A tyrosine stands out on one helical stretch of this target, a DUF458 domain-containing protein from Bacillales. With nearby leucine and valine side chains, it forms a greasy patch in a site otherwise rich in charged residues. Our binder is a nanobody. Every structure here is modeled and every binding effect is a prediction, with nothing measured.

Target sequence: MATTHPLEFRNTTERGLSLNMVHERILHFMRLDTQATYKFIIGTDCQVHPGHTKFITGIVIQRMGKGAWACYRQVIVQRALHSIREKLSMETALSEEIAMFFDESKRRSMEDIVLPNVYQGASFDMYIHIDAGDDRNKNRTAKYVQEMISRVETMGMVPVIKPDCYVASSYANRYSKTPFYSVYDSQEVMENGLQDNMEPLVRSDPSDHSS

Starting nanobody: QVQLVESGGGLVQAGDSLRLSCAASGRTSSNYLSGWFRQALGKEREFVAVITWRGGTTYYTDSVKGRFTISRDNAKNTVYLQMNSLKPEDTAVYYCARGKYASLGRAIQPDAYDYWGQGTQVTVSS

A model of the two together, with the target as the first chain:
Amino acid sequence: MATTHPLEFRNTTERGLSLNMVHERILHFMRLDTQATYKFIIGTDCQVHPGHTKFITGIVIQRMGKGAWACYRQVIVQRALHSIREKLSMETALSEEIAMFFDESKRRSMEDIVLPNVYQGASFDMYIHIDAGDDRNKNRTAKYVQEMISRVETMGMVPVIKPDCYVASSYANRYSKTPFYSVYDSQEVMENGLQDNMEPLVRSDPSDHSS
Amino acid sequence: QVQLVESGGGLVQAGDSLRLSCAASGRTSSNYLSGWFRQALGKEREFVAVITWRGGTTYYTDSVKGRFTISRDNAKNTVYLQMNSLKPEDTAVYYCARGKYASLGRAIQPDAYDYWGQGTQVTVSS
């Protein structure tokens, strides 16, 4: 692998999140409303910079119509990746790594939160967003996208491509395009990293974050 | 695609047990939902049970809870429905189904499922 990285996630309110801590935060967020419809979404985007390629993987748990909790992880590859296929394959691999961590047991823990209320409309759905389009006239990625879709489907999650892949195309892209020197200016509204629909005081540590 | 073949149906007495099997062939690695539905004569197809990807979650309609058990053998690509303490009202054609996408909230709705078996008759006499 061209990189070795800890599985550390962050958002605007927290840093140093391991994947186990991310799982715990997702469960906490979902337990605040067990009758809602939830989307669990993984998405990776990258930007090529001089001498390196920056990948951002976002993890989002969205309560439909009632906000979200989100975090992201950065991976730096120490060369500029120019191949469209190589970039998409790496984005997909980084998302797959996260999906593999959320194994059967962890998925069950999230599903069990809404399961008593599925007849009342509660739901939990899992997606991997791929920043690629399938229109040969508009998207340079079109010839590779079916390979990435097939890979995502083997993970038991729904592939979503352009134009609806907003965790990759918007959330992750926000951080992948920012050069390192500007992370101090990331005083974002808490919506990027913390959703609070019920009890704001129970979910926040007062620590500051930068991205 | 995916082809599903049910087996194990038959005629039994109230109180008896049956085990239904659903063998799948084709590309099944992406199927998130594996479910059983049933259709009694003159009624709409109704949800019975679901098991999610690699056996993560099971869920049952209230009328079979505690009597029926859904399980899967991932190596054999087979889903089972163990039906205990059968009642005459369990009489129906039982269908297995597979859903390609993760949609737990729609697991009780037939339209969440992309592939269906031919059905197997279960008849429970008093």

At the start, the binder's Tyr59 (CDR2), Leu104 and Ile108 (both CDR3) cover the target's Leu115, Val118 and Tyr119. Framework Thr61 hydrogen-bonds to that tyrosine, and CDR3 Lys100 forms a salt bridge with target Glu153.

## Mutant 1: S29L, G56Y, Y101V, L104W

When you put S29L, G56Y, Y101V and L104W into the binder, predicted affinity falls sharply. No reliable pose emerges, so we have only the old contacts to go on. In CDR3, Tyr101 rested on target Val158 and Pro159, and Leu104 on target Glu111 and Leu115. Shrinking one while enlarging the other may spoil the fit, though the other two mutations could contribute.

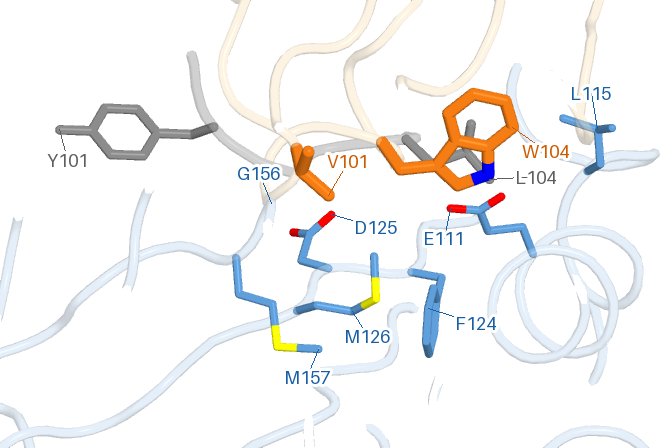
L104W and Y101V laid onto the earlier pose near target Glu111, Leu115 and Met157, with old side chains gray, new ones orange and target residues blue. Only one of the repeated predictions is pictured each time, with dashes for its possible hydrogen bonds; the discussion ignores those that don't recur across predictions.

## Mutant 2: S29N, L104K

Next is the S29N and L104K mutant, whose predicted binding is far weaker than the starting design's. Again, the pose is uncertain. CDR1 Ser29 had no steady contact, so suspicion falls on L104K, which would bring a charge against the target's nonpolar Leu115.

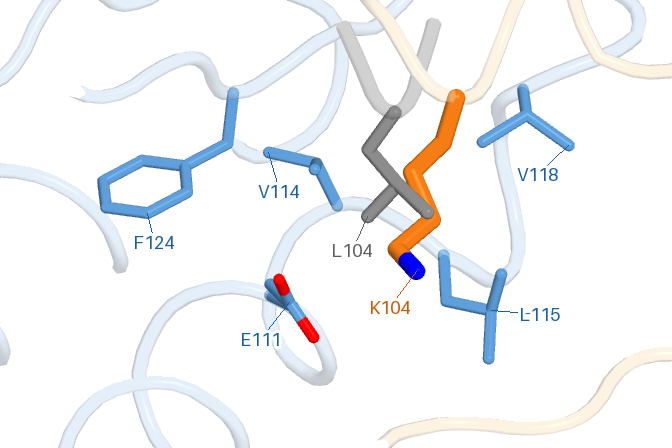
L104K beside target Glu111, Leu115 and Phe124.

## Mutant 3: R54K, Y59F

R54K with Y59F seems to leave predicted affinity intact. In CDR2, Lys54 only grazes target Glu104, where arginine had packed. Phe59 keeps target Leu115 and Val118 and adds Tyr119, suggesting that the ring matters more than its hydroxyl. With no clear gain, the start remains the working design.

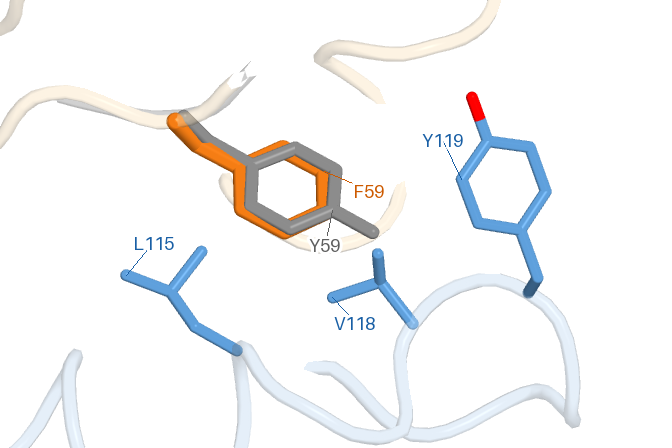
Y59F beside target Leu115, Val118 and Tyr119.

## Mutant 4: W53Y, R54V

The binder bearing W53Y and R54V is predicted to underperform the working design. Neither aromatic at binder position 53 holds the target steadily, while position 54 trades target Glu104 for Arg107. The pose shifts, and binder Gly55 gains a backbone hydrogen bond to target Arg108. These contacts don't readily explain the decline.

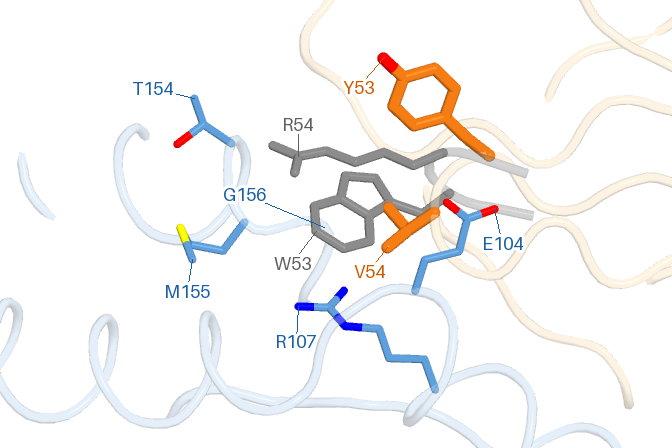
R54V and W53Y near target Glu104, Arg107 and Gly156.

## Mutant 5: S29I, S103R

Put S29I and S103R into the binder, and predicted affinity rises. CDR3 Ser103 only brushed target Phe124 and Asp125, but the longer, positive arginine forms a salt bridge with Asp125. Binder Gly105 also gains a backbone-to-backbone hydrogen bond with Phe124, on the same target strand. Ile29 in CDR1 finds no lasting partner, so arginine is the likelier cause. Both mutations enter the working design.

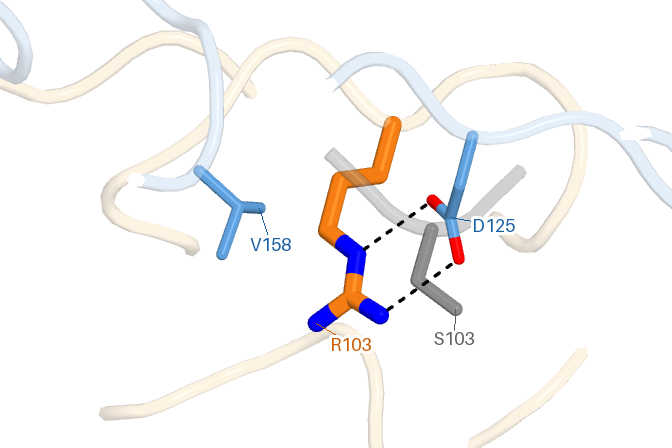
S103R beside target Asp125 and Val158.

## Mutant 6: L33A, R54P, G105S, I108V

For the L33A, R54P, G105S and I108V mutant, computed binding is weaker than the working design's. The binder's Ala33 and Pro54 engage little, and its Val108 keeps isoleucine's partners. Ser105 inserts a side chain against target Ser123 and Phe124. Meanwhile, binder Tyr32 and Tyr59 lose hydrogen bonds to the target backbone, and Arg103 pairs with target Glu104 but approaches the like-charged Arg107. That rearrangement may outweigh the new contacts.

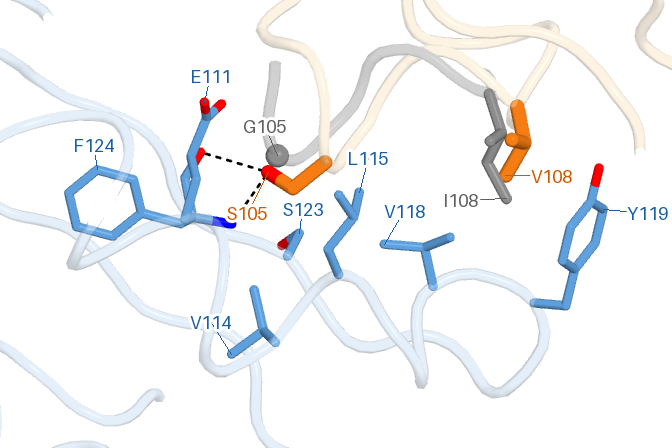
G105S and I108V near target Val118, Tyr119, Ser123 and Phe124.

## Mutant 7: R54F, R103S

R54F with R103S appears to diminish modeled affinity. Binder Phe54 settles against target Glu104, but Ser103 offers target Asp125 only a hydrogen bond in place of the salt bridge. The pose moves, and binder Gly105 loses its backbone bond to target Phe124. This supports the idea that the charge pair helps anchor CDR3.

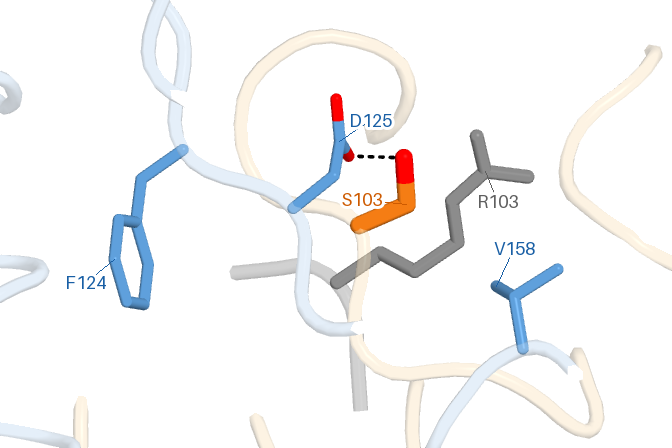
R103S beside target Phe124, Asp125 and Val158.

## Mutant 8: S30D, T57I, A102V, G105L

Carrying S30D, T57I, A102V and G105L, the binder trails the working design badly in predicted binding. It has no dependable pose. CDR3 Ala102 and Gly105 had bonded backbone to backbone with target Gly156 and Phe124, and bulkier nonpolar groups may obstruct that close approach. S30D also puts an acid near target Glu153, so the blame can't be assigned to one mutation.

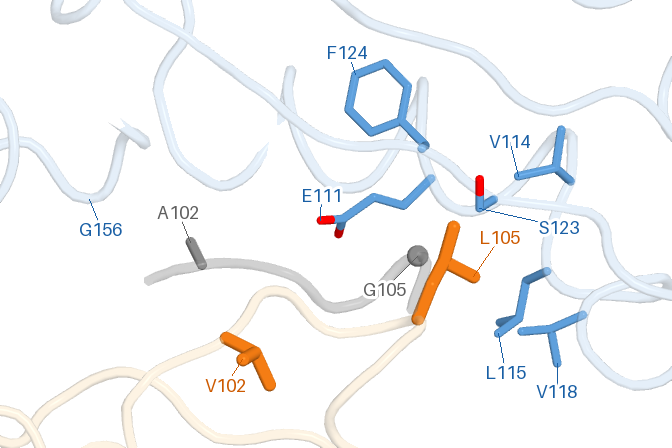
G105L and A102V near target Leu115, Phe124 and Gly156.

## Mutant 9: Y59F, A102T, R103Q, G105S

When you introduce Y59F, A102T, R103Q and G105S, expected affinity falls. Binder positions 59 and 102 lose their hydrogen bonds to the backbones of target Leu115 and Gly156. Neutral Gln103 lies along the target strand but cannot form a salt bridge with its Asp125. New hydrogen bonds, including those from binder Gln103 and Ser105, apparently don't compensate.

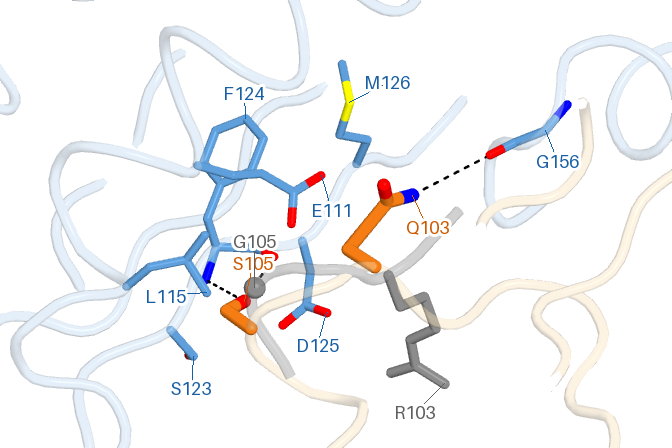
G105S and R103Q near target Glu111, Phe124, Asp125 and Gly156.

## Mutant 10: Y32L, T57S

Here the mutant is Y32L with T57S, and its modeled binding is much weaker than the working design's. In CDR1, leucine still touches target Gly156 but lacks tyrosine's hydrogen bond to the Thr154 backbone. Binder position 57 leaves target Arg108 to bond with Glu111 and Asp112. The pose shifts, costing binder Tyr59 and Tyr101 some contacts, which may matter more than either local change.

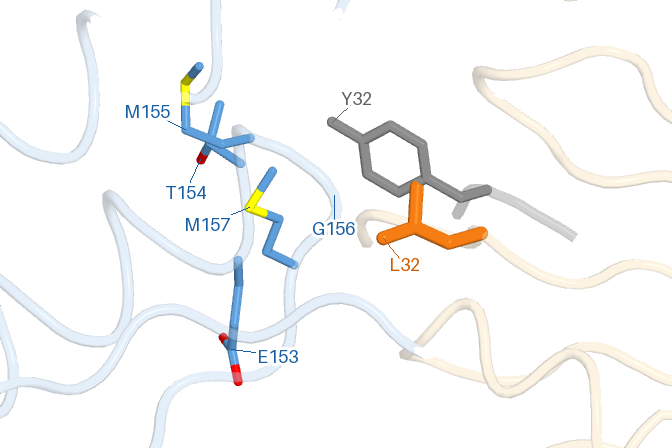
Y32L beside target Thr154, Met155 and Gly156.

## Mutant 11: R54E, R103Y

R54E with R103Y seems to cut predicted affinity severely. Without a trustworthy pose, charge is our best guess: the binder loses two arginines, including the partner of target Asp125, and gains an acid near target Glu104.

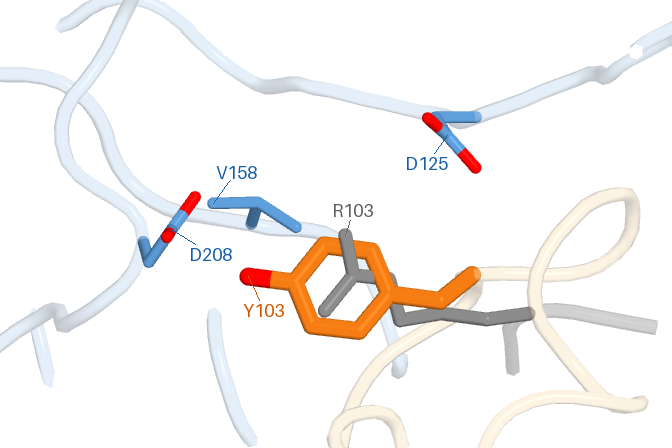
R103Y with target Asp125, Val158 and Asp208.

## Mutant 12: R54P, T57S

The binder with R54P and T57S is predicted to outperform the working design. In CDR2, Ser57 hydrogen-bonds to target Glu104, where threonine had leaned on Arg108. Pro54 has no steady contact, though it might stiffen the loop. Each mutation appeared earlier in a losing combination, which shows how little a group's result says about one member. Both are carried forward.

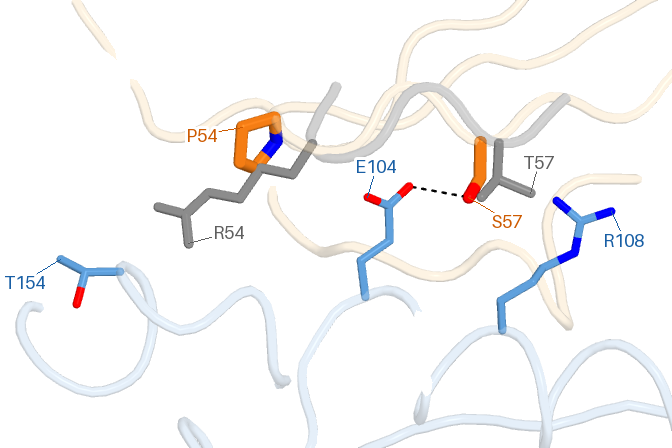
T57S and R54P near target Glu104, Arg108 and Thr154.

## Mutant 13: Y32S, A102N, R106G, I108V

Add Y32S, A102N, R106G and I108V, and computed affinity rises. Binder positions 32 and 106 let go of the target, giving up a salt bridge from Arg106 to target Asp125, while Val108 stays on the greasy patch. Position 102 swaps its backbone bond with target Gly156 for a hydrogen bond to Glu111.

In the shifted pose, binder Thr52 also bonds to that glutamate, and framework Phe47 meets target Tyr119. The gain plausibly comes from this new seating as a whole. All four mutations join the working design.

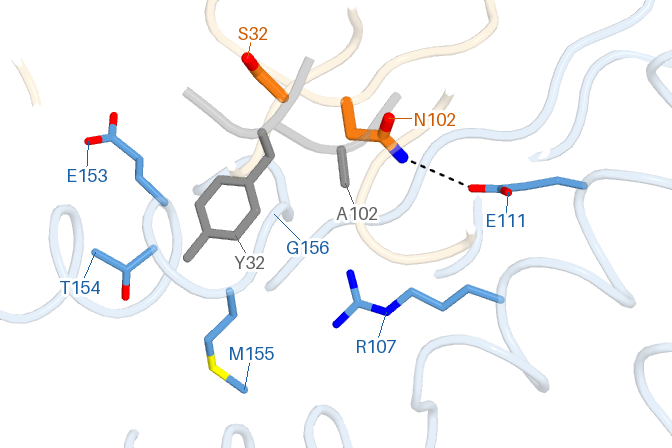
A102N and Y32S near target Glu111, Thr154 and Gly156.

## Mutant 14: R27I, T52Y

Now comes R27I with T52Y, whose predicted binding is far weaker than the working design's. Binder position 27 has no steady contact either way. Tyr52 loses threonine's hold on target Glu111, probably because its large ring cannot place a hydroxyl in the same spot. Binder Phe47 also parts from target Tyr119.

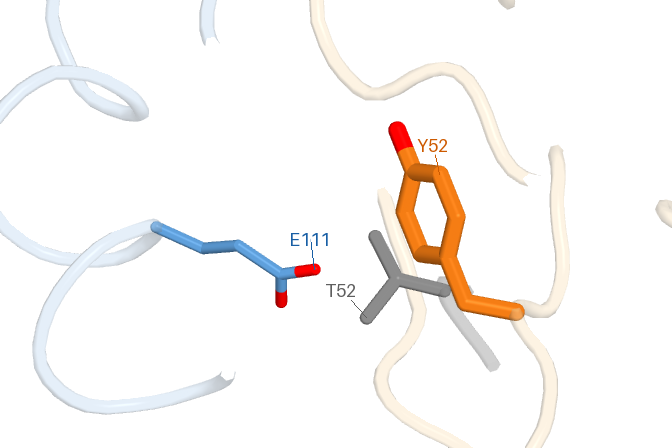
T52Y beside target Glu111.

## Mutant 15: S57Q, V108I

S57Q with V108I appears to reduce modeled affinity greatly. Binder Ser57 had been bonding to both target Glu111 and Asp112, whereas the longer glutamine keeps only the Asp112 bond and leans on Arg108. Binder Ile108 and Tyr59 both lose target Val118, although Leu104 picks it up. Earlier working designs accommodated Ile108, so glutamine is the stronger suspect, but the newer pose may also prefer valine.

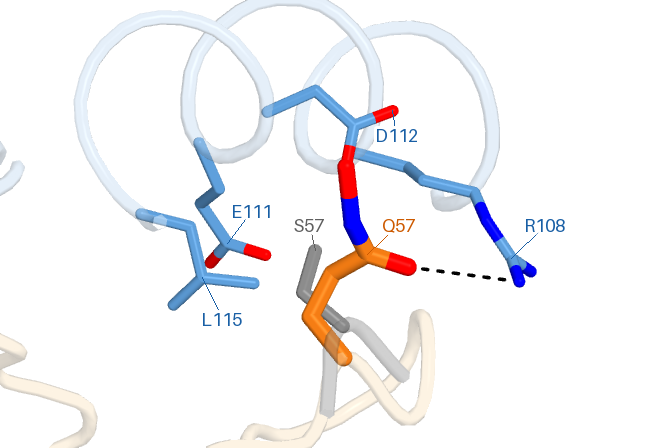
S57Q among target Arg108, Glu111, Asp112 and Leu115.

## What this target wants

The best design is mutant 13, predicted to bind far better than the start. It carries S29I, Y32S, R54P, T57S, A102N, S103R, R106G and I108V, and its interface is modeled with confidence.

Final sequence: QVQLVESGGGLVQAGDSLRLSCAASGRTISNSLSGWFRQALGKEREFVAVITWPGGSTYYTDSVKGRFTISRDNAKNTVYLQMNSLKPEDTAVYYCARGKYNRLGGAVQPDAYDYWGQGTQVTVSS

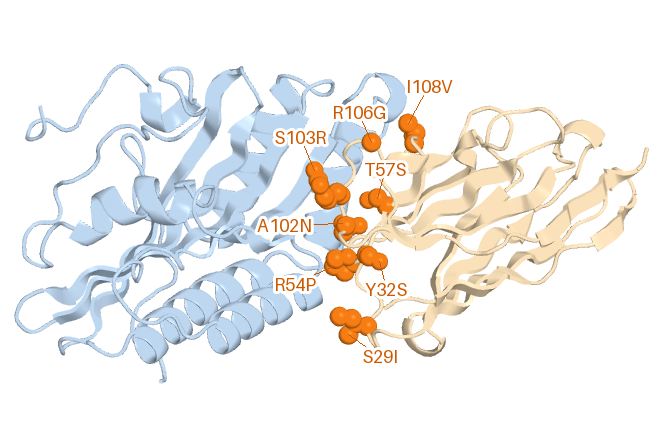
The final complex, with the target pale blue, the binder pale orange and side chains that differ from the start as orange spheres.

The predictions favor nonpolar and aromatic cover for target Leu115, Val118 and Tyr119, supplied by binder Phe47, Tyr59, Leu104 and Val108, with Tyr101 lying on target Val158 and Pro159. Around target Glu111, they favor compact hydrogen-bond donors: Thr52, Ser57 and Asn102. Target Asp125 is best served by a positive Arg103, backed by hydrogen bonds from the backbone of Leu104 and Gly105.

The cautions are inferred from combined mutations. On the binder, the predictions argue against larger side chains at 52, 57 and 105, charge or extra bulk at 104, and giving up the arginine at 103.